# Fitting an antibody to a sea star SRCR domain

This site asks a binder to cover exposed hydrophobic side chains while also satisfying polar groups and strand backbone that would otherwise bond to water. The target is the SRCR domain of a scavenger receptor cysteine-rich superfamily protein from Patiria pectinifera, and the binder is an antibody Fv. All structures and binding outcomes here are computed, not measured.

Target sequence: IRLVSGNQREFGAVELLVDSQWGSICADNWGPNEGAVACKQLGYCAAKGTQKGLQPARTQGKMHFSSMNCTGSESRLRDCVHTYGGYTCNGLVFEAVVQCK

Starting Fv: VH: EVQLVESGGGVVQPGRSLRLSCAASGFTFSIYDMHWVRQAPGKGLEWVAVILYSEGKKYYADSVKGRFTISRDNSKSTLYLQMNNLRAEDTAVYYCARDAPDFDKNESVEGGQIGYWGQGTLVTVSS VL: QSVLTQPPSVSAAPGQKVTISCSGSSSNIGKAAVSWYQQLPGTAPKLLIYDDKKRPSGIPDRFSGSKSGTSATLGITGLQTGDEADYYCGTLDVSKIVNVFGGGTKLTVL

Predicted starting complex, target first:
């Protein structure tokens, strides 16, 4: 897991490494529970906030997961309910953004 | 508190150029998308352009595409609008605007919404 | 011709309620969050409602928002004379990656 596109270490768009390829997460169900799991997986204490960030160029790239639905207590985003896929979001232009603390 | 202060407005002739600046303070400038929105006298709001927090991706309204350039300098917390080949229909108050309200730990916020507005700077294009 | 359609004006007496409609399409209101902006006379706009129905800090709960399909509604209850303003809806058109606004609604109290 990593944060990209930001200019601060604790802020950015979430990417996951699957089969030696970095890919993003569709923001179709991205919220505070998903942000909390992402920040914990990154080694932070919590998420300060989440956003569905406008990034059309990135949402047309590699997507590993969509419809991410976490309880907030999972150890990794992959352990949350999700749809696995290697394609773009269905016309959505928002990426999964988090600020950790 | 969030503050956005526009400058650089004035009266110019058609075909000329003008550069607007917006000094931002009270928030971490580099993590927010930034907009310009204009309002012609007595008219409604018209979105002009956005520059995203990530590496300067830019989008424009059709009415200004090719003539206006939005840019930012994160080290100076400043947003810019370069306006070339100005036309009479570009006469408006130009607002600097920050995308999205502040991050909230209880709710996700969708981008593409204006959280904060400056007071505006007037551009008048007339012969 | 605004992409989002609002009534040009609405009016009601102090203490009453009013709704302001905003009609769009499947490429804007149908796919992106709706926000509402209040512009008091002689001032810059300010955010009133975001993410269809959320209120920023400092906005009283007599202001409310809702969305159904490709339409959105701003509700204002307990009208006060200080609510006289222009109100704009706004959203993102995801097909073109542009923000769009309604034409604005002038609210007159009494």
């Amino acid at each position: 897991i990593r944060l990209v596109s930001g200019n601060q270490r604790e802020f950015g768009a979430v990417e996951l490494l699957v089969d030696s390829q970095w890919g993003s997460i569709c923001a179709d169900n991205w919220g505070p529970n998903e942000g909390a799991v992402a920040c914990k997986q990154l080694g932070y204490c919590a998420a300060k906030g989440t956003q569905k960030g406008l990034q059309p160029a990135r949402t047309q790239g590699k997507m590993h997961f969509s419809s991410m639905n976490c309880t907030g207590s999972e150890s990794r985003l992959r352990d949350c309910v999700h749809t696995y896929g290697g394609y773009t979001c269905n016309g959505l232009v928002f990426e999964a953004v988090v600020q950790c603390k | 508190e969030v503050q956005l202060v526009e400058s650089g407005g004035g009266v110019v002739q058609p075909g000329r150029s003008l550069r607007l600046s917006c000094a931002a303070s009270g928030f971490t400038f580099s993590i927010y998308d930034m907009h310009w929105v204009r309002q012609a006298p007595g008219k409604g709001l018209e979105w002009v352009a956005v520059i995203l927090y990530s590496e300067g991706k830019k989008y424009y309204a059709d009415s200004v595409k090719g003539r206006f350039t939005i840019s930012r300098d994160n080290s100076k917390s400043t947003l810019y609008l370069q306006m070339n080949n100005l036309r009479a229909e570009d006469t408006a108050v130009y607002y600097c605007a920050r995308d999205a309200p502040d991050f909230d730990k209880n709710e996700s916020v969708e981008g593409g919404q204006i959280g904060y507005w400056g007071q505006g700077t007037l551009v008048t294009v007339s012969s | 011709q605004s992409v989002l359609t609002q009534p040009p004006s609405v009016s009601a007496a102090p203490g009453q309620k009013v709704t302001i409609s905003c009609s769009g399409s499947s490429s804007n209101i149908g796919k992106a969050a709706v926000s509402w902006y209040q512009q008091l006379p002689g001032t810059a706009p300010k955010l009133l409602i975001y993410d269809d129905k959320k209120r920023p800090s400092g906005i009283p709960d007599r202001f409310s928002g809702s969305k159904s399909g490709t339409s959105a509604t701003l509700g204002i209850t307990g009208l006060q004379t200080g609510d006289e303003a222009d109100y704009y809806c706004g959203t993102l058109d995801v097909s073109k990656i542009v923000n769009v606004f309604g034409g604005g609604t002038k609210l007159t109290v009494l």

The prefixes H: and L: mark the binder's heavy and light chains, and unprefixed residues are the target's. Numbering is sequential along each chain. Each step modifies the baseline, the best design so far.

## Step 1: H:F103S + H:E107I

In CDR-H3, H:Phe103 lies against Phe11, Gly49 through Gln51, Val97 and Gln99, while H:Glu107 grazes Pro32 and Thr50. The pair weakens predicted binding and is dropped. Serine only skims Lys48 and Gly49, isoleucine skims Thr50, and H:Tyr53 loses its hydrogen bond to Glu95. Losing the ring's broad contact is the likeliest cost.

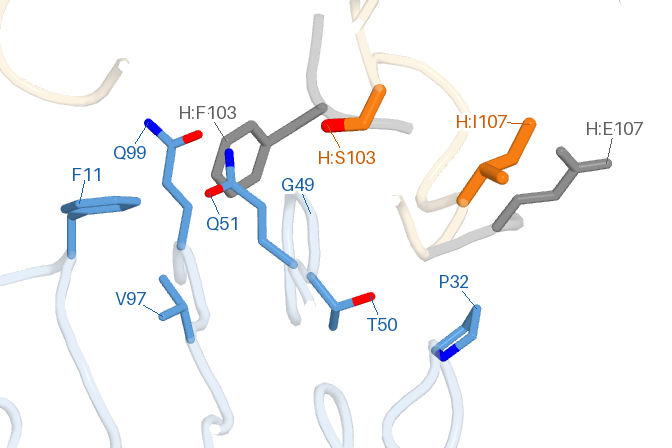
H:F103S + H:E107I near Phe11, Pro32 and Thr50, with old side chains gray, new ones orange and target residues blue. Only one of the repeated predictions is pictured each time, with dashes for its possible hydrogen bonds; only those that persist from model to model count as bonds in the text.

## Step 2: H:D104N + H:K105W

Both CDR-H3 residues brush Lys48, and H:Lys105 also brushes Gly49. In this model, the pair appears to leave binding no better or worse, so the baseline stays. Tryptophan rests on Lys48 and Gly49, asparagine has no stable partner, and the Glu95 bond disappears. Gains and losses may cancel.

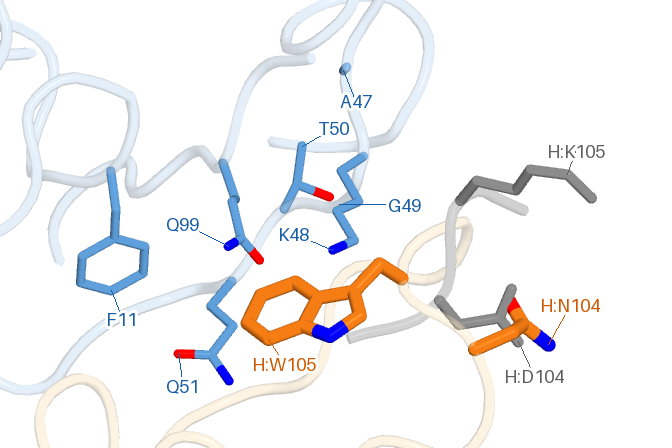
H:D104N + H:K105W near Lys48 and Gly49.

## Step 3: H:Y53H + L:I97L

H:Tyr53 in CDR-H2 covers Ser5, Gly6 and Phe11 and bonds to Glu95; L:Ile97 in CDR-L3 meets Pro56 and Val93. Predicted affinity afterward stands below the baseline's. Histidine keeps Phe11 and hydrogen-bonds with Ser5 and Asn7, while leucine loses Pro56. The new bonds apparently cannot repay the lost packing.

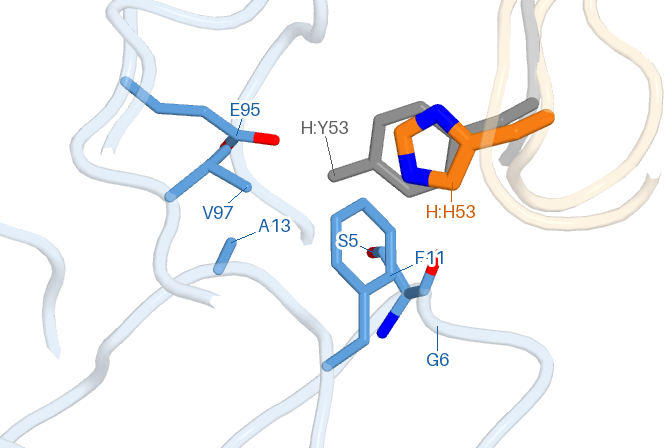
H:Y53H near Ser5, Gly6, Phe11 and Glu95.

## Step 4: H:Y59F + H:F103S

Consider removing the hydroxyl of H:Tyr59, which rests on Pro56 from CDR-H2, along with the H:Phe103 ring beside Phe11. Computed affinity is lowered. Position H:59 keeps Pro56, but serine holds nothing steadily, again suggesting that the missing ring matters.

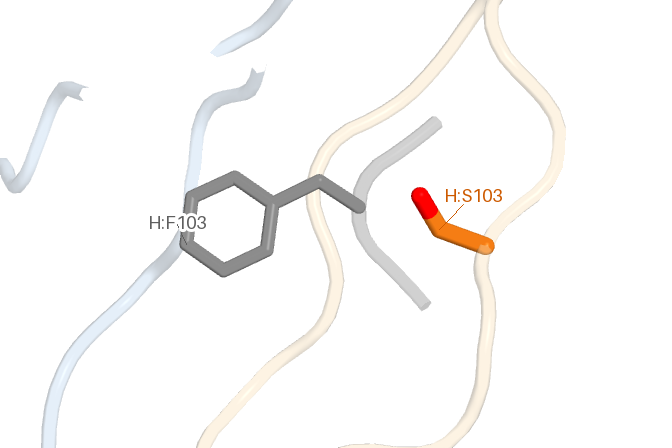
H:F103S, with the old binder laid onto the new pose and no target residue close enough to draw.

## Step 5: H:I31Y + H:S54T

H:Ile31 in CDR-H1 contacts Phe11, and H:Ser54 in CDR-H2 contacts Ser5. The pair has no evident effect on predicted binding and is not kept. Tyrosine adds Gln8 and Gln99, and threonine bonds to Gln55, but H:Tyr53 loses Gly6 and Glu95, perhaps offsetting those gains.

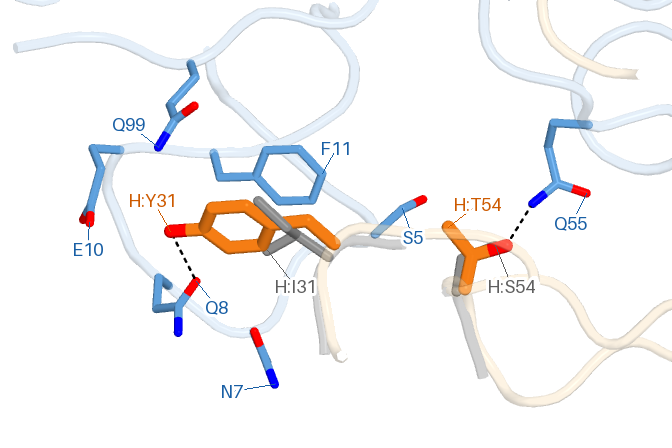
H:I31Y + H:S54T near Ser5, Gln8, Phe11 and Gln55.

## Step 6: H:T28D + H:S108T

H:Thr28 in CDR-H1 grazes Gln8, and H:Ser108 in CDR-H3 hydrogen-bonds to the Trp30 backbone. In this model, the pair appears to make a better binder, and both substitutions are carried forward.

Aspartate bonds to Gln8. Threonine switches its hydrogen bond to Thr50 and nestles against Thr50 and Gln51. Elsewhere, H:Lys57 meets Pro56, and H:Lys105 pairs backbones with Lys48. Threonine's extra methyl may seat the loop more snugly, though either substitution could be responsible.

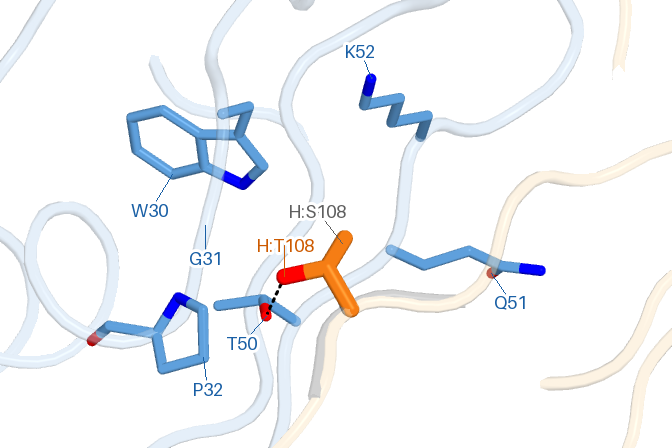
H:S108T near Trp30, Thr50 and Gln51.

## Step 7: H:Y59V + L:V94I

H:Tyr59 now only brushes Gln55, and L:Val94 in CDR-L3 sits on Val93. Predicted affinity stands level with that of the baseline, which is retained. Valine makes no lasting contact, isoleucine keeps Val93, and H:Thr108 gains Trp30. The tyrosine ring seems dispensable here.

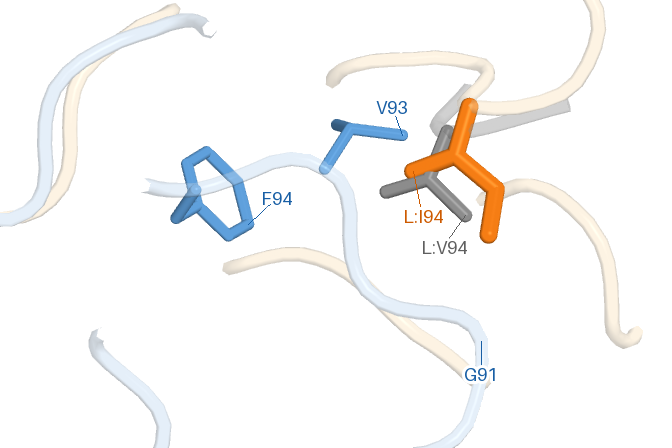
L:V94I near Gly91, Val93 and Phe94.

## Step 8: H:K57Q

Consider glutamine in place of H:Lys57, which leans on Pro56 from CDR-H2. Computed affinity is raised, giving a new baseline. Both H:Gln57 and H:Ser54 hydrogen-bond to Gln55; L:Ile97 regains Pro56, while L:Leu92 leaves Leu54. This substitution acts alone, and its amide, able to both donate and accept hydrogen bonds, plausibly suits Gln55 better than lysine does.

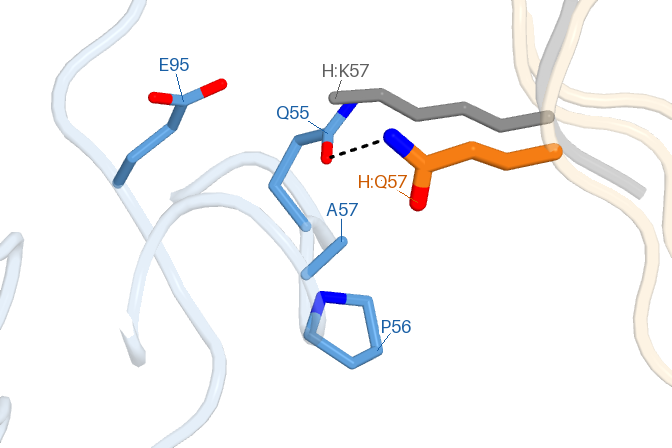
H:K57Q near Gln55 and Pro56.

## Step 9: H:F103L + H:E110P

H:Phe103 covers Phe11, Gly49, Gln51 and Gln99, and H:Glu110, further along CDR-H3, lies against Lys52 and Phe94. The pair greatly weakens predicted binding. Leucine retains only Gln51, and proline scarcely reaches Lys52. Besides removing contact, proline may strain the loop between H:Val109 and H:Gly111, whose backbones bond to Lys52. The two effects cannot be separated.

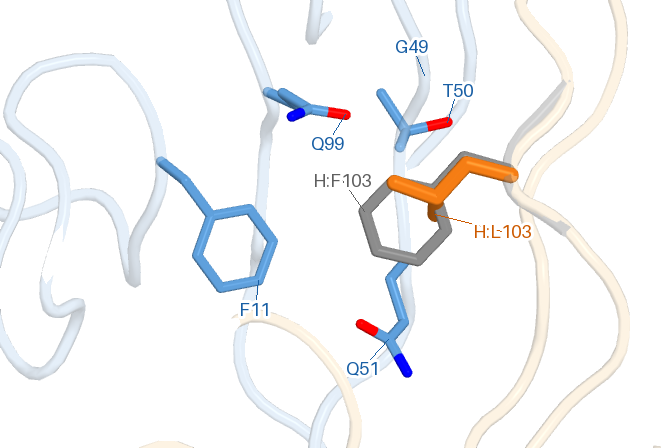
H:F103L near Phe11, Gly49 and Gln51.

## Step 10: H:I31L + H:E107T

H:Ile31 rests on Phe11, and H:Glu107 skims Pro32 and Thr50. In this model, the pair appears to leave the antibody worse at binding. The contacts are essentially unchanged and do not explain why.

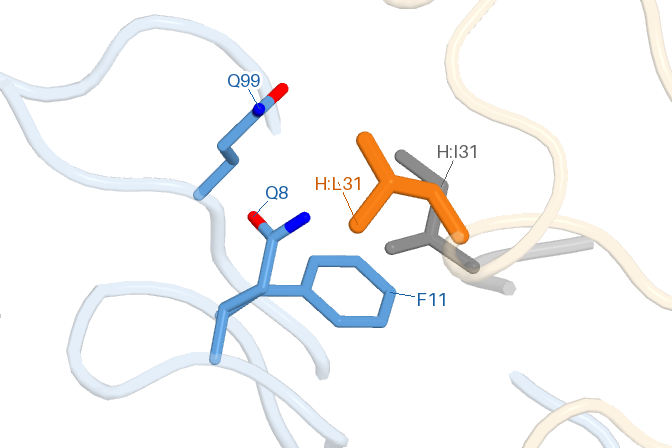
H:I31L near Gln8, Phe11 and Gln99.

## Step 11: H:T108H

H:Thr108 bonds to Thr50 and fits against Thr50 and Gln51. Predicted affinity with histidine stands below the baseline's. Yet histidine keeps the Thr50 bond, adds one to the Trp30 backbone, and reaches Gly31, Pro32 and Lys52. Accommodating and desolvating a larger polar ring may cost more than those contacts return.

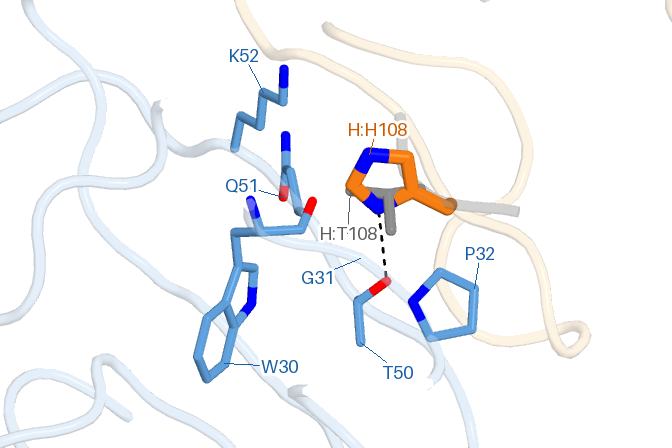
H:T108H near Trp30, Pro32, Thr50 and Lys52.

## Step 12: H:S30R

Consider arginine for H:Ser30, which brushes Asn7 and Gln8 from CDR-H1. Computed affinity is neither raised nor lowered, and serine stays. Arginine touches the same residues just as lightly, so its charge probably remains in solvent.

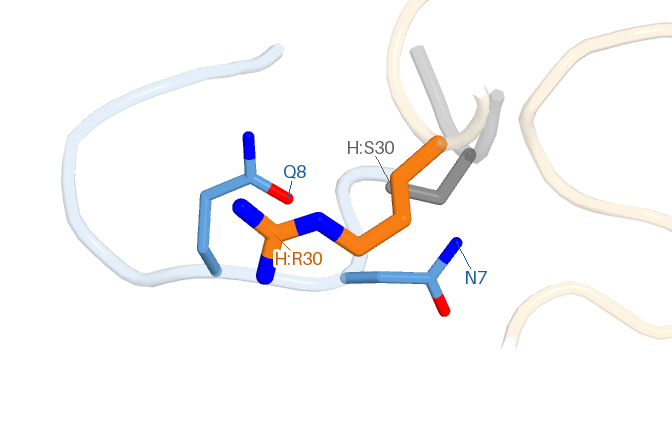
H:S30R near Asn7 and Gln8.

## Step 13: H:G56D + H:P101N

Neither H:Gly56 in CDR-H2 nor H:Pro101 in CDR-H3 contacts the target steadily. The pair improves predicted binding and joins the baseline.

Aspartate remains unengaged, but asparagine bonds to the Thr50 backbone and lies against Gln51. H:Asp99 now bonds to Gln51, and H:Phe103 regains Val97 and pairs backbones with Gly49, although H:Ser54 releases Gln55. Replacing rigid proline with a hydrogen-bond donor may let the loop settle along this strand, but H:G56D could contribute indirectly.

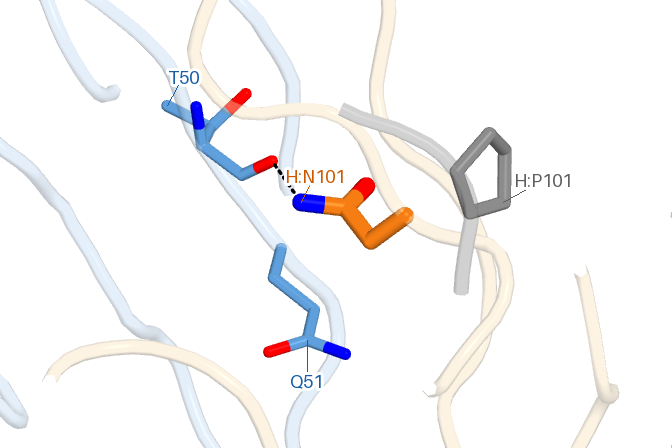
H:P101N near Thr50 and Gln51.

## Step 14: H:D33N + H:F103Y

H:Asp33 in CDR-H1 grazes Leu54, while H:Phe103 spans Phe11, Gly49 through Gln51, and Val97. In this model, the pair appears to make a poorer binder. Asparagine still grazes Leu54. Tyrosine preserves the packing and bonds to Gln51, but the backbone bond with Gly49 is gone. The hydroxyl may shift the loop, or the lost charge at H:33 may matter.

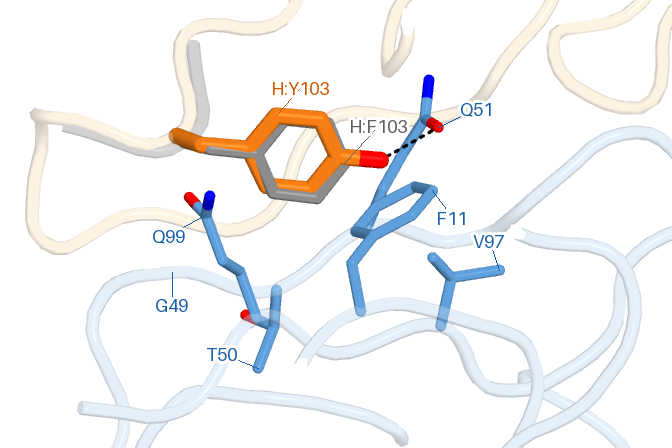
H:F103Y near Phe11, Gly49, Gln51 and Val97.

## Step 15: H:S30K + L:L92I

H:Ser30 now bonds to Gln8, and L:Leu92 in CDR-L3 contacts Phe94. Predicted affinity stands level with the baseline's, and neither substitution is kept. Lysine maintains the Gln8 bond and isoleucine adds Leu54, but H:Asp28 releases Gln8, possibly an even trade.

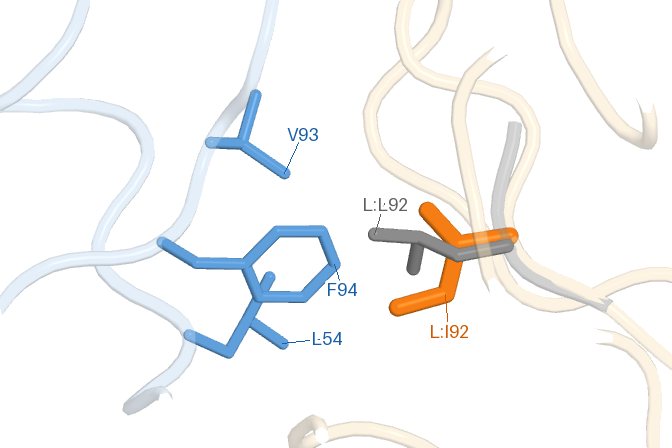
L:L92I near Leu54, Val93 and Phe94.

## Step 16: L:L92Y

Consider tyrosine where L:Leu92 meets Phe94. Computed affinity is about unchanged, so leucine remains. The ring exchanges Phe94 for Leu54 and Val93, suggesting that this hydrophobic patch accepts several shapes.

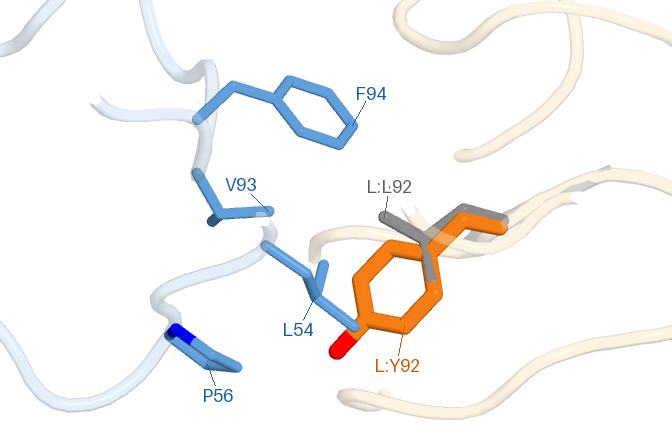
L:L92Y near Leu54, Val93 and Phe94.

## Step 17: H:Y53H + L:I97Y

H:Tyr53 covers Ser5, Gly6, Phe11 and Val97, and L:Ile97 touches Val93. The pair weakens predicted binding. Histidine holds only Phe11, while L:Tyr97 keeps Val93. As in step 3, the smaller ring at H:53 is the likelier cause, though L:Ile97 changes both times.

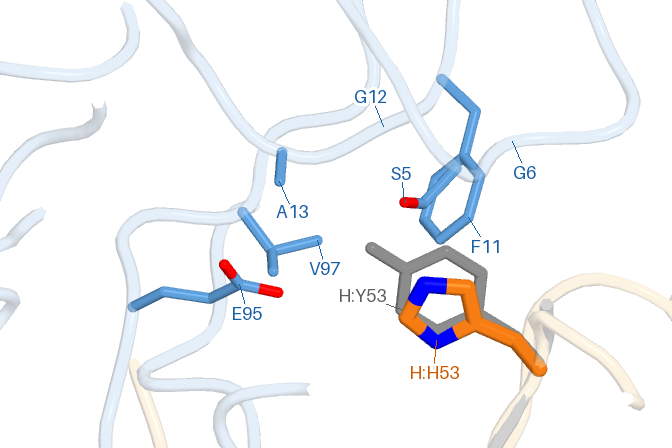
H:Y53H near Ser5, Gly6, Phe11 and Val97.

## The resulting design

The best design is the baseline from step 13, carrying H:T28D + H:G56D + H:K57Q + H:P101N + H:S108T. It is predicted to bind far better than the start, and its interface is modelled with confidence.

Final Fv: VH: EVQLVESGGGVVQPGRSLRLSCAASGFDFSIYDMHWVRQAPGKGLEWVAVILYSEDQKYYADSVKGRFTISRDNSKSTLYLQMNNLRAEDTAVYYCARDANDFDKNETVEGGQIGYWGQGTLVTVSS VL: QSVLTQPPSVSAAPGQKVTISCSGSSSNIGKAAVSWYQQLPGTAPKLLIYDDKKRPSGIPDRFSGSKSGTSATLGITGLQTGDEADYYCGTLDVSKIVNVFGGGTKLTVL

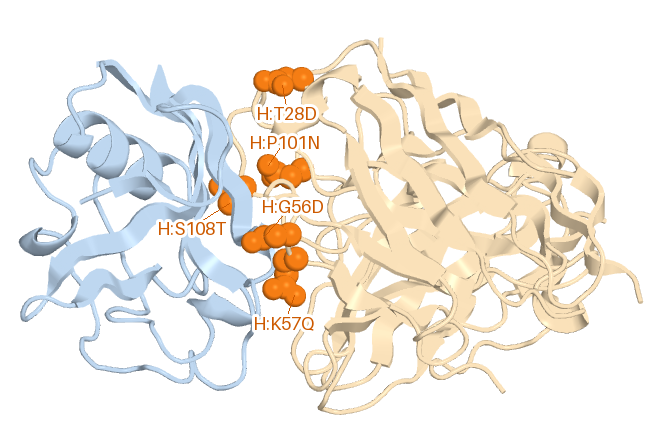
The final complex, with the target pale blue, the binder pale orange and substituted side chains as orange spheres.

## What this target wants

The predictions favor a CDR-H3 fitted closely along Lys48 through Lys52. That means phenylalanine at H:103, compact threonine at H:108, hydrogen-bonding side chains at H:99 and H:101, and backbone pairing from H:Val109 and H:Gly111. H:Asp104 adds a salt bridge to Lys48.

Around that core, they favor H:Ile31 and H:Tyr53 against Phe11, polar partners for Gln8 at H:28 and H:30, and hydrophobic residues at L:92, L:94 and L:97 over Val93 and Phe94. Glutamine is preferred to lysine at H:57, although its Gln55 bond does not persist in the final model.

They disfavor histidine at H:108 and, with the caution due to paired substitutions, replacing H:Phe103, histidine at H:53 and proline at H:110. Larger side chains at H:30 or L:92 bring no predicted gain, and extra contacts alone are an unreliable guide.